Mutating a minibinder against a PIN domain

Target, a PIN domain from Actinomycetota: MRSIVLDNEAVQALTDARSPKHRVVVAHLAGVVARRRRGRVVEVVVPTAVRVEAGWDRTTPSAAAINRFGVLDYVLDSPCADLAARIQSATSTGVADAHIGATVRSLSSSEIVVLTSDPTDIAAVCSPSPVTIINL

Starting minibinder, 89 residues: NEELREFAEGVAYEAFRVLMDPNPPDGELVQRLKRKIEEVFEELKRAAYRKIRRRGKGARTELDAILFTYDVFEELMAEIEEILARLEQ

Backbone model:
Amino acid sequence: MRSIVLDNEAVQALTDARSPKHRVVVAHLAGVVARRRRGRVVEVVVPTAVRVEAGWDRTTPSAAAINRFGVLDYVLDSPCADLAARIQSATSTGVADAHIGATVRSLSSSEIVVLTSDPTDIAAVCSPSPVTIINL
Amino acid sequence: NEELREFAEGVAYEAFRVLMDPNPPDGELVQRLKRKIEEVFEELKRAAYRKIRRRGKGARTELDAILFTYDVFEELMAEIEEILARLEQ
């Protein structure tokens, strides 16, 4: 199973067609569509702290198409918050980046990809977990 | 390398639109898309070979991104070829 994790800028780019990075994020989702049409399991995941920082409200009418596509929340629950706090302490990153790291370390997927505009910070919070980091 | 990125992004966006459209696609349009995907493969192979010959940490990160993009286009090509097979029947 493959999981694709979105950072703050990937979410903003996905939700706003005027974003200069909209086309590149959609381009990566084309691979997801192709895999799903072939019956393969692939998840697109957003850590909930990332949604907050990006300002993405799923309840608005403008979110309907993306909700249909199936971007899944990874919730910042108590165990995840403990892990994210340790990551934040060790890396001096923000809450959203720490939540990305905690998500990557918690996912059971055999292949984890992070779409990000800040590969250095993402590499730091995800280390030493194996992850493919795609710079947008 | 920015030119390759922009070209690949445009091709993948075009493929996304074809895959998400509930209507059967035009066969000529799908054949043109296949040729563009083939061109992306050739450009990605050349870029990967250049990064393999360089052994810096930055070159390794870029190689991983090239290989992931190649994997994306392999999935797109497989789906496009299935569509073409159905249109020929």
């Amino acid at each position: 199973m493959r999981s694709i994790v979105l950072d703050n800028e990937a979410v903003q780019a996905l939700t706003d067609a005027r974003s200069p990075k909209h086309r590149v994020v959609v381009a990566h989702l084309a691979g997801v569509v192709a895999r799903r049409r072939r019956g393969r399991v692939v998840e697109v995941v957003v850590p909930t702290a990332v949604r907050v920082e990006a300002g993405w409200d799923r309840t608005t009418p403008s979110a309907a198409a993306i909700n249909r596509f199936g971007v899944l929340d990874y919730v910042l629950d108590s165990p995840c918050a403990d892990l994210a706090a340790r990551i934040q302490s060790a890396t001096s990153t923000g809450v959203a980046d720490a939540h990305i790291g905690a998500t990557v370390r918690s996912l059971s997927s055999s292949e984890i990809v992070v779409l990000t505009s800040d590969p250095t910070d993402i590499a730091a919070v995800c280390s030493p977990s194996p992850v493919t980091i795609i710079n947008l | 390398n920015e030119e390759l990125r922009e070209f690949a992004e445009g091709v993948a966006y075009e493929a996304f639109r074809v895959l998400m459209d509930p209507n059967p696609p035009d066969g000529e349009l799908v054949q043109r898309l296949k040729r563009k995907i083939e061109e992306v493969f050739e450009e990605l192979k050349r870029a990967a070979y250049r990064k393999i010959r360089r052994r810096g940490k930055g070159a390794r990160t870029e190689l991983d991104a090239i290989l992931f993009t190649y994997d994306v286009f392999e999935e797109l090509m497989a789906e496009i070829e299935e569509i073409l097979a159905r249109l020929e029947q």

The site centred on a target helix running from His22 to Arg38. Its middle offered small nonpolar residues, including Val26, Ala27, Ala30 and Val33, with Arg23 near one end and Arg35, Arg37 and Arg38 at the other. Neighbouring strands contributed Arg2, Val113 and Ile134. The binder met this surface with helices 1 and 3. All structures and binding effects described here, however plausible, were predicted rather than measured. Each trial was compared with the template, the best design up to that point.

Trial 1. Asp71→Tyr + Glu79→Gln was predicted to weaken binding. In binder helix 3, Asp71 had formed salt bridges with target Arg2 and Arg35, and Glu79 with Arg37. Both mutations removed negative charge facing arginines, a plausible cost, although the variant could not be placed reliably on the target. The starting design remained the template.

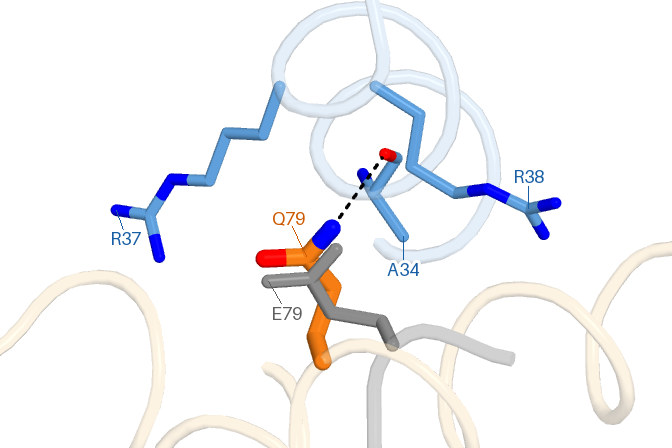
Glu79→Gln near target Ala34, Arg37 and Arg38, with the old side chain in gray, the new one in orange and target residues in blue. The close-ups each come from a single predicted structure, whose polar contacts are dashed; some don't hold up in repeat predictions, and the text doesn't count them.

Trial 2. For Glu9→Tyr + Leu76→Asn, the predicted effect was negative. Glu9 in helix 1 had rested against target Val24, and Leu76 in helix 3 against Ala30. The new contacts were uncertain. A polar amide may be a poor partner for alanine's methyl group, but the bulky tyrosine could also have been responsible.

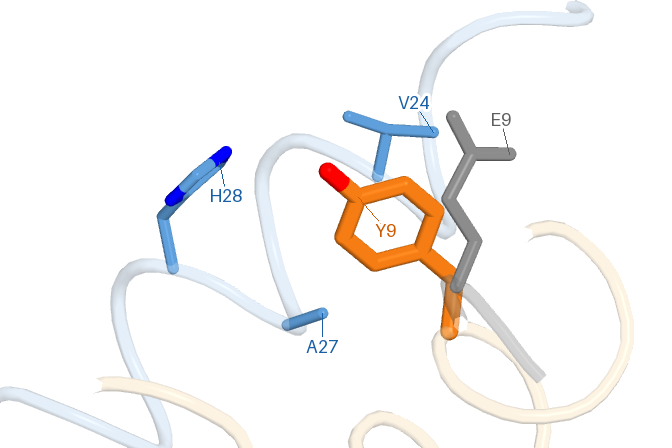
Glu9→Tyr beside target Val24, Ala27 and His28.

Trial 3. The variant Leu19→Tyr + Glu75→Ser + Leu76→Phe was predicted to bind more weakly. Leu19 in helix 1 had lain against target Val33, Ala34 and Arg37, while Glu75 in helix 3 paired with Arg35 and Arg40. No dependable arrangement emerged. Serine cannot preserve those salt bridges, and the aromatic rings may have fitted poorly where leucines had met the target helix.

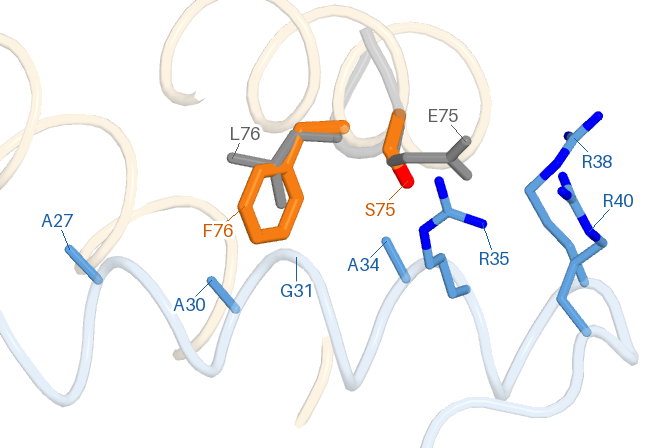
Glu75→Ser + Leu76→Phe, laid onto the template's pose, with target residues including Ala30, Arg35 and Arg40.

Trial 4. Ala12→Trp + Met20→Trp, both in helix 1, had a negative predicted effect. Ala12 had sat against target Ala27, and Met20 against Val33. Facing alanines let helices approach closely, so tryptophan at position 12 may have lacked room. The modelled complex was too uncertain to confirm this.

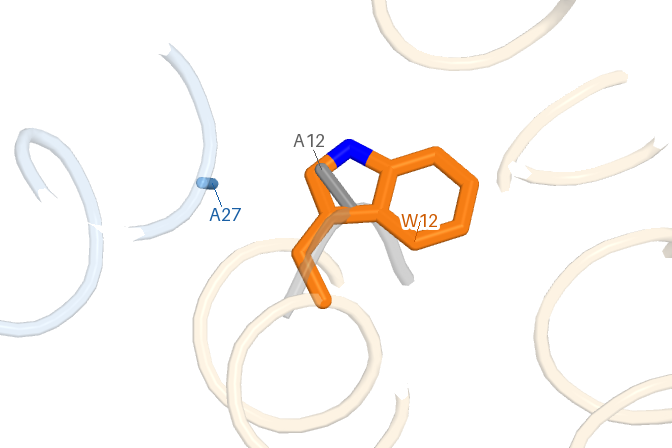
Ala12→Trp opposite target Ala27.

Trial 5. Arg5→Tyr + Leu76→Tyr was predicted to weaken binding. Arg5 in helix 1 had contacted target Leu136 and hydrogen-bonded to its backbone. The variant's placement was unresolved, but it may have lost that bond or crowded target Ala30 with the ring at position 76.

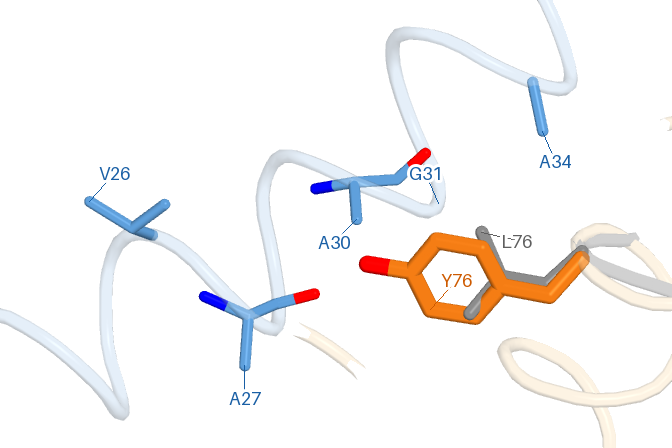
Leu76→Tyr, laid onto the template's pose, near target Val26, Ala27, Ala30, Gly31 and Ala34.

Trial 6. Gly10→Asp + Glu75→Asp was predicted to strengthen binding greatly, and the variant became the template. Gly10 in helix 1 had only grazed target Arg23, whereas Asp10 formed a salt bridge with it. The shorter acid at position 75 kept its bridge to target Arg35, lost Arg40 and settled against Ala34. Elsewhere, binder Leu19 lost its packing against Ala34 and Arg37, and Glu79 its bridge to Arg37. The new charge pair is an appealing explanation, but neither mutation was tested alone.

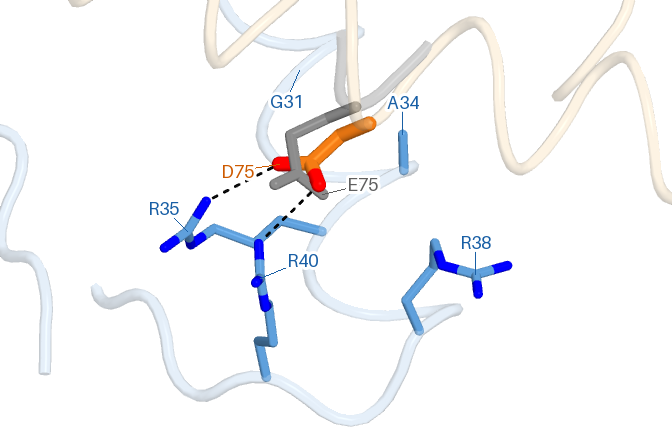
Glu75→Asp among target Gly31, Ala34, Arg35, Arg38 and Arg40.

Trial 7. With Asp71→Asn + Ala78→Thr, the design was predicted to bind more weakly. Asn71 retained only a faint contact with target Arg2 in place of the salt bridges to Arg2 and Arg35. Thr78, in helix 3, leaned on target Arg38 as alanine had. Binder Leu19 and Glu79 recovered the contacts lost in trial 6, while Asp75 left Ala34. The missing charge may have outweighed those recoveries, though threonine's part was unknown.

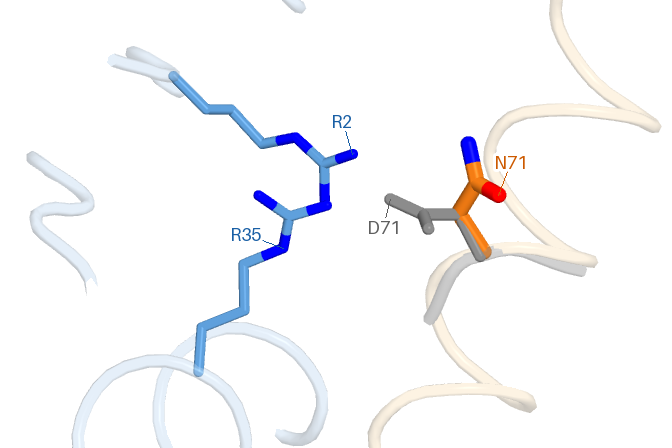
Asp71→Asn beside target Arg2 and Arg35.

Trial 8. The predicted effect of Glu9→Trp + Val72→Ser was strongly negative. Glu9 had contacted target Val24, and Val72 in helix 3 had brushed Gly31. No trustworthy complex was obtained. Tryptophan may have been too large, or serine may have removed useful nonpolar surface between the helices.

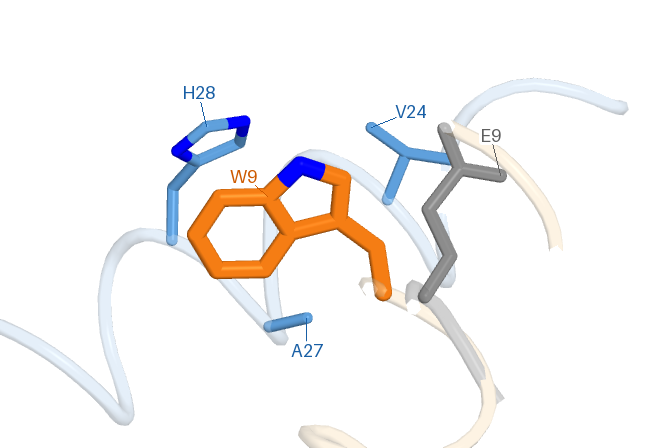
Glu9→Trp near target Val24, Ala27 and His28.

Trial 9. Glu9→Asn alone was predicted to strengthen binding and was carried forward. Where glutamate had packed against target Val24, asparagine lightly touched Val24, Ala27 and His28. These contacts do not clearly explain the gain. Perhaps a shorter, neutral side chain was easier to accommodate beside this largely nonpolar patch.

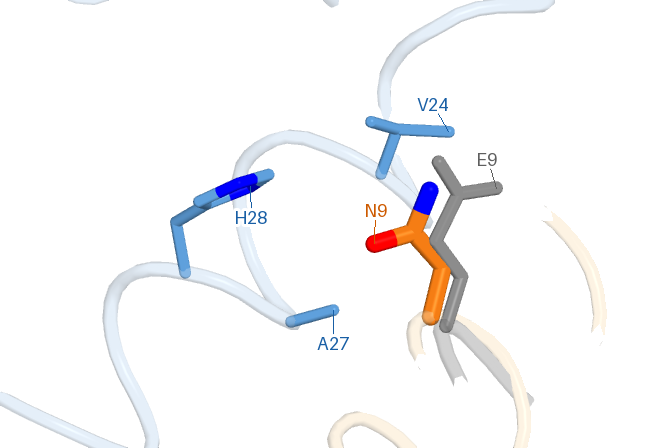
Glu9→Asn beside target Val24, Ala27 and His28.

Trial 10. Glu79→Asp was predicted to weaken binding greatly. Glu79 had lain against target Ala34 and Arg37. Asp79 kept Ala34 but exchanged the packing against Arg37 for a salt bridge. Binder Phe16 gained target Phe69, while Leu19 lost Val33 and Asp71 lost its bridge to Arg35. Since the charge was unchanged, glutamate's extra reach probably mattered, and a new salt bridge was no guarantee of improvement.

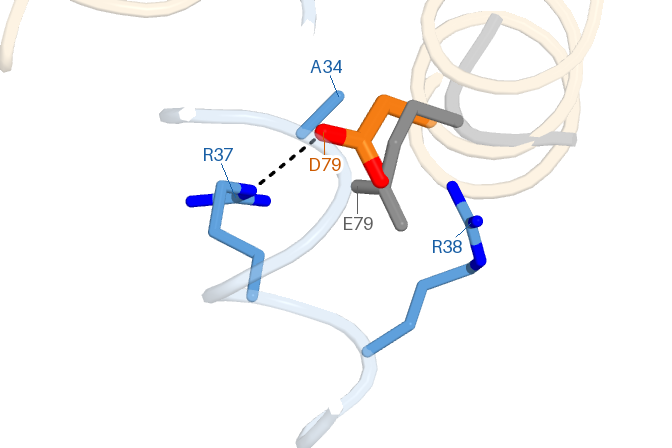
Glu79→Asp with target Ala34, Arg37 and Arg38.

Trial 11. The variant Met20→Pro + Ala65→Val + Val72→Ile was predicted to bind much more weakly. Met20 had contacted target Val33, Ala65 in helix 3 had skimmed the strand from Thr132 to Ile134, and Val72 had just reached Gly31. The new geometry was unreliable. Proline can disrupt a helix, and the larger branched side chains may have crowded the interface.

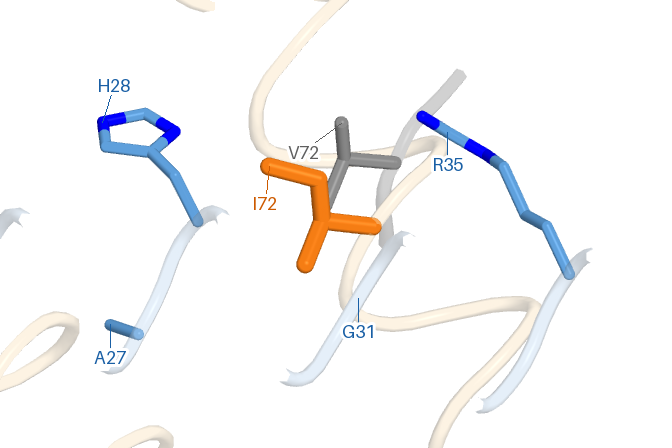
Val72→Ile near target Ala27, His28, Gly31 and Arg35.

Trial 12. For Phe16→Tyr + Thr69→Arg, the predicted effect was positive, and both mutations entered the template. In helix 1, Tyr16 kept target Val26, Ala30 and Val33 but exchanged Leu29 for Phe69. In helix 3, Thr69 had lacked a steady partner, whereas the longer Arg69 packed against target His28 and hydrogen-bonded to it. Binder Asn9 also gained packing against Ala27, and Phe68 against Ile4 and His28. These gains may have outweighed Leu19's loss of Val33, Asp75's loss of Ala34 and the broken bridge from Asp71 to Arg35.

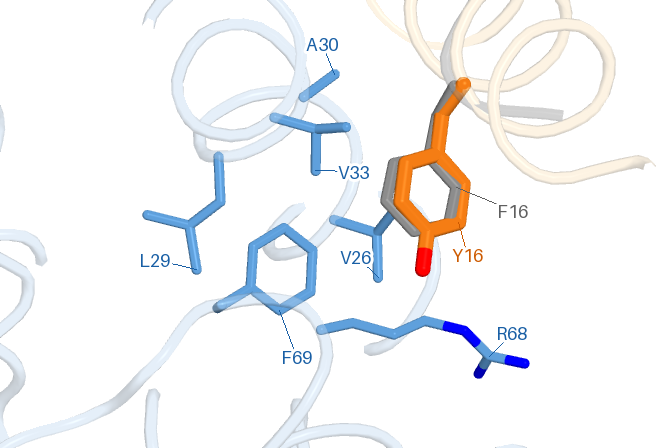
Phe16→Tyr among target Val26, Leu29, Ala30, Val33, Arg68 and Phe69.

Trial 13. Asp64→Ser left predicted binding essentially unchanged, so the template kept Asp64. This helix 3 position went from a glancing contact with target Thr132 to packing against it, a change that apparently added little.

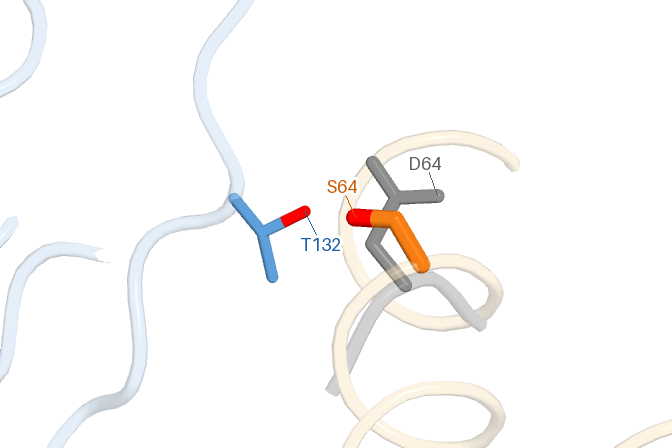
Asp64→Ser beside target Thr132.

Trial 14. Asp10→Asn + Met20→Leu + Glu79→Asp had a strongly negative predicted effect. In this template, Asp10 only grazed target Arg23, Met20 met target Val33 and Arg68, and Glu79 lay against Ala34 and Arg37. The variant's contacts could not be established. Given trial 10, Asp79 was a likely contributor, although neutralizing position 10 or branching position 20 may have added to the cost.

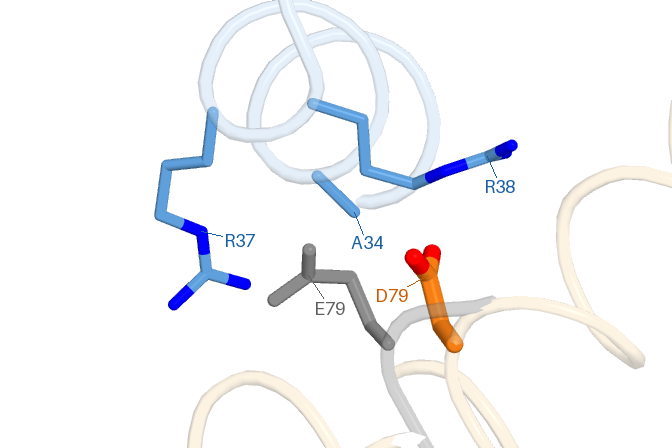
Glu79→Asp near target Ala34, Arg37 and Arg38.

Trial 15. Leu19→Trp + Leu76→Glu was predicted to weaken binding sharply. Leu19 had touched target Ala34 and made a backbone hydrogen bond to Arg37, while Leu76 covered Ala30. With no reliable placement to inspect, excess bulk at position 19 and a charge against nonpolar Ala30 both remained possible causes.

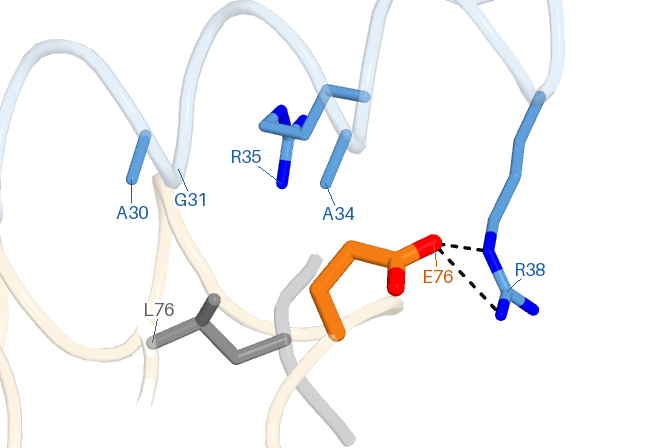
Leu76→Glu among target Ala30, Gly31, Ala34, Arg35 and Arg38.

Trial 16. The variant Tyr16→Val + Phe68→Trp + Asp71→Ser was predicted to bind more tightly and became the template. Val16 kept target Val26, Ala30 and Val33 but released Phe69. In helix 3, Trp68 retained target Arg2, His28, Val113 and Ile134, lost Ile4, and added a hydrogen bond to His28, which phenylalanine's ring cannot supply. Ser71 gave up the salt bridge to target Arg2, now scarcely reaching it, but also removed a negative charge near Glu111. Binder Asp10 regained its bridge to Arg23, and Leu19 its packing against Val33 and Arg37. The hydrogen bond and reduced repulsion may both have helped, though no mutation was isolated.

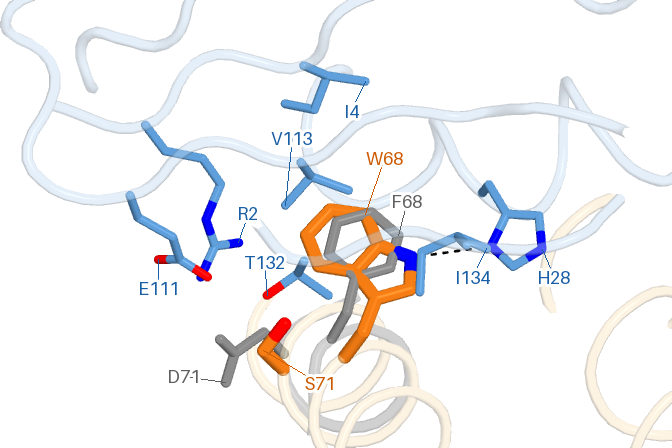
Phe68→Trp + Asp71→Ser with target residues including Arg2, His28, Glu111, Val113 and Ile134.

The design from trial 16 was the best overall and was predicted to bind far more tightly than the start. It carried Glu9→Asn + Gly10→Asp + Phe16→Val + Phe68→Trp + Thr69→Arg + Asp71→Ser + Glu75→Asp.

Final sequence: NEELREFANDVAYEAVRVLMDPNPPDGELVQRLKRKIEEVFEELKRAAYRKIRRRGKGARTELDAILWRYSVFEDLMAEIEEILARLEQ

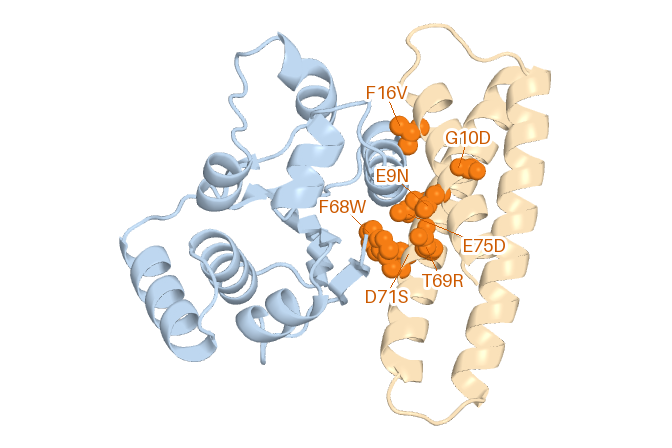
The final complex, with the target in pale blue, the binder in pale orange and side chains that differ from the start as orange spheres.

For this target, the predictions favored nonpolar packing along the middle of its helix, flanked by acids facing its arginines. Binder Ala12, Tyr13, Val16, Leu19, Met20, Val72 and Leu76 supplied the packing. Asp10 paired with target Arg23, Asp75 with Arg2 and Arg35, and Glu79 with Arg37. An aromatic residue at binder position 68 spanned target His28 and the neighbouring strands, with tryptophan adding a hydrogen bond. Binder Arg69 arrived in a favorable pair but was not among the final interface contacts, and the acid at position 71 was dispensable in the final combination.

Single mutations gave the clearest guidance: the predictions favored short, neutral asparagine over glutamate at position 9, and the longer glutamate over aspartate at 79. Less directly, because the mutations came in combinations, they argued against large aromatics at binder positions 9, 12, 19 and 20, proline at 20, and polar or aromatic replacements for Leu76.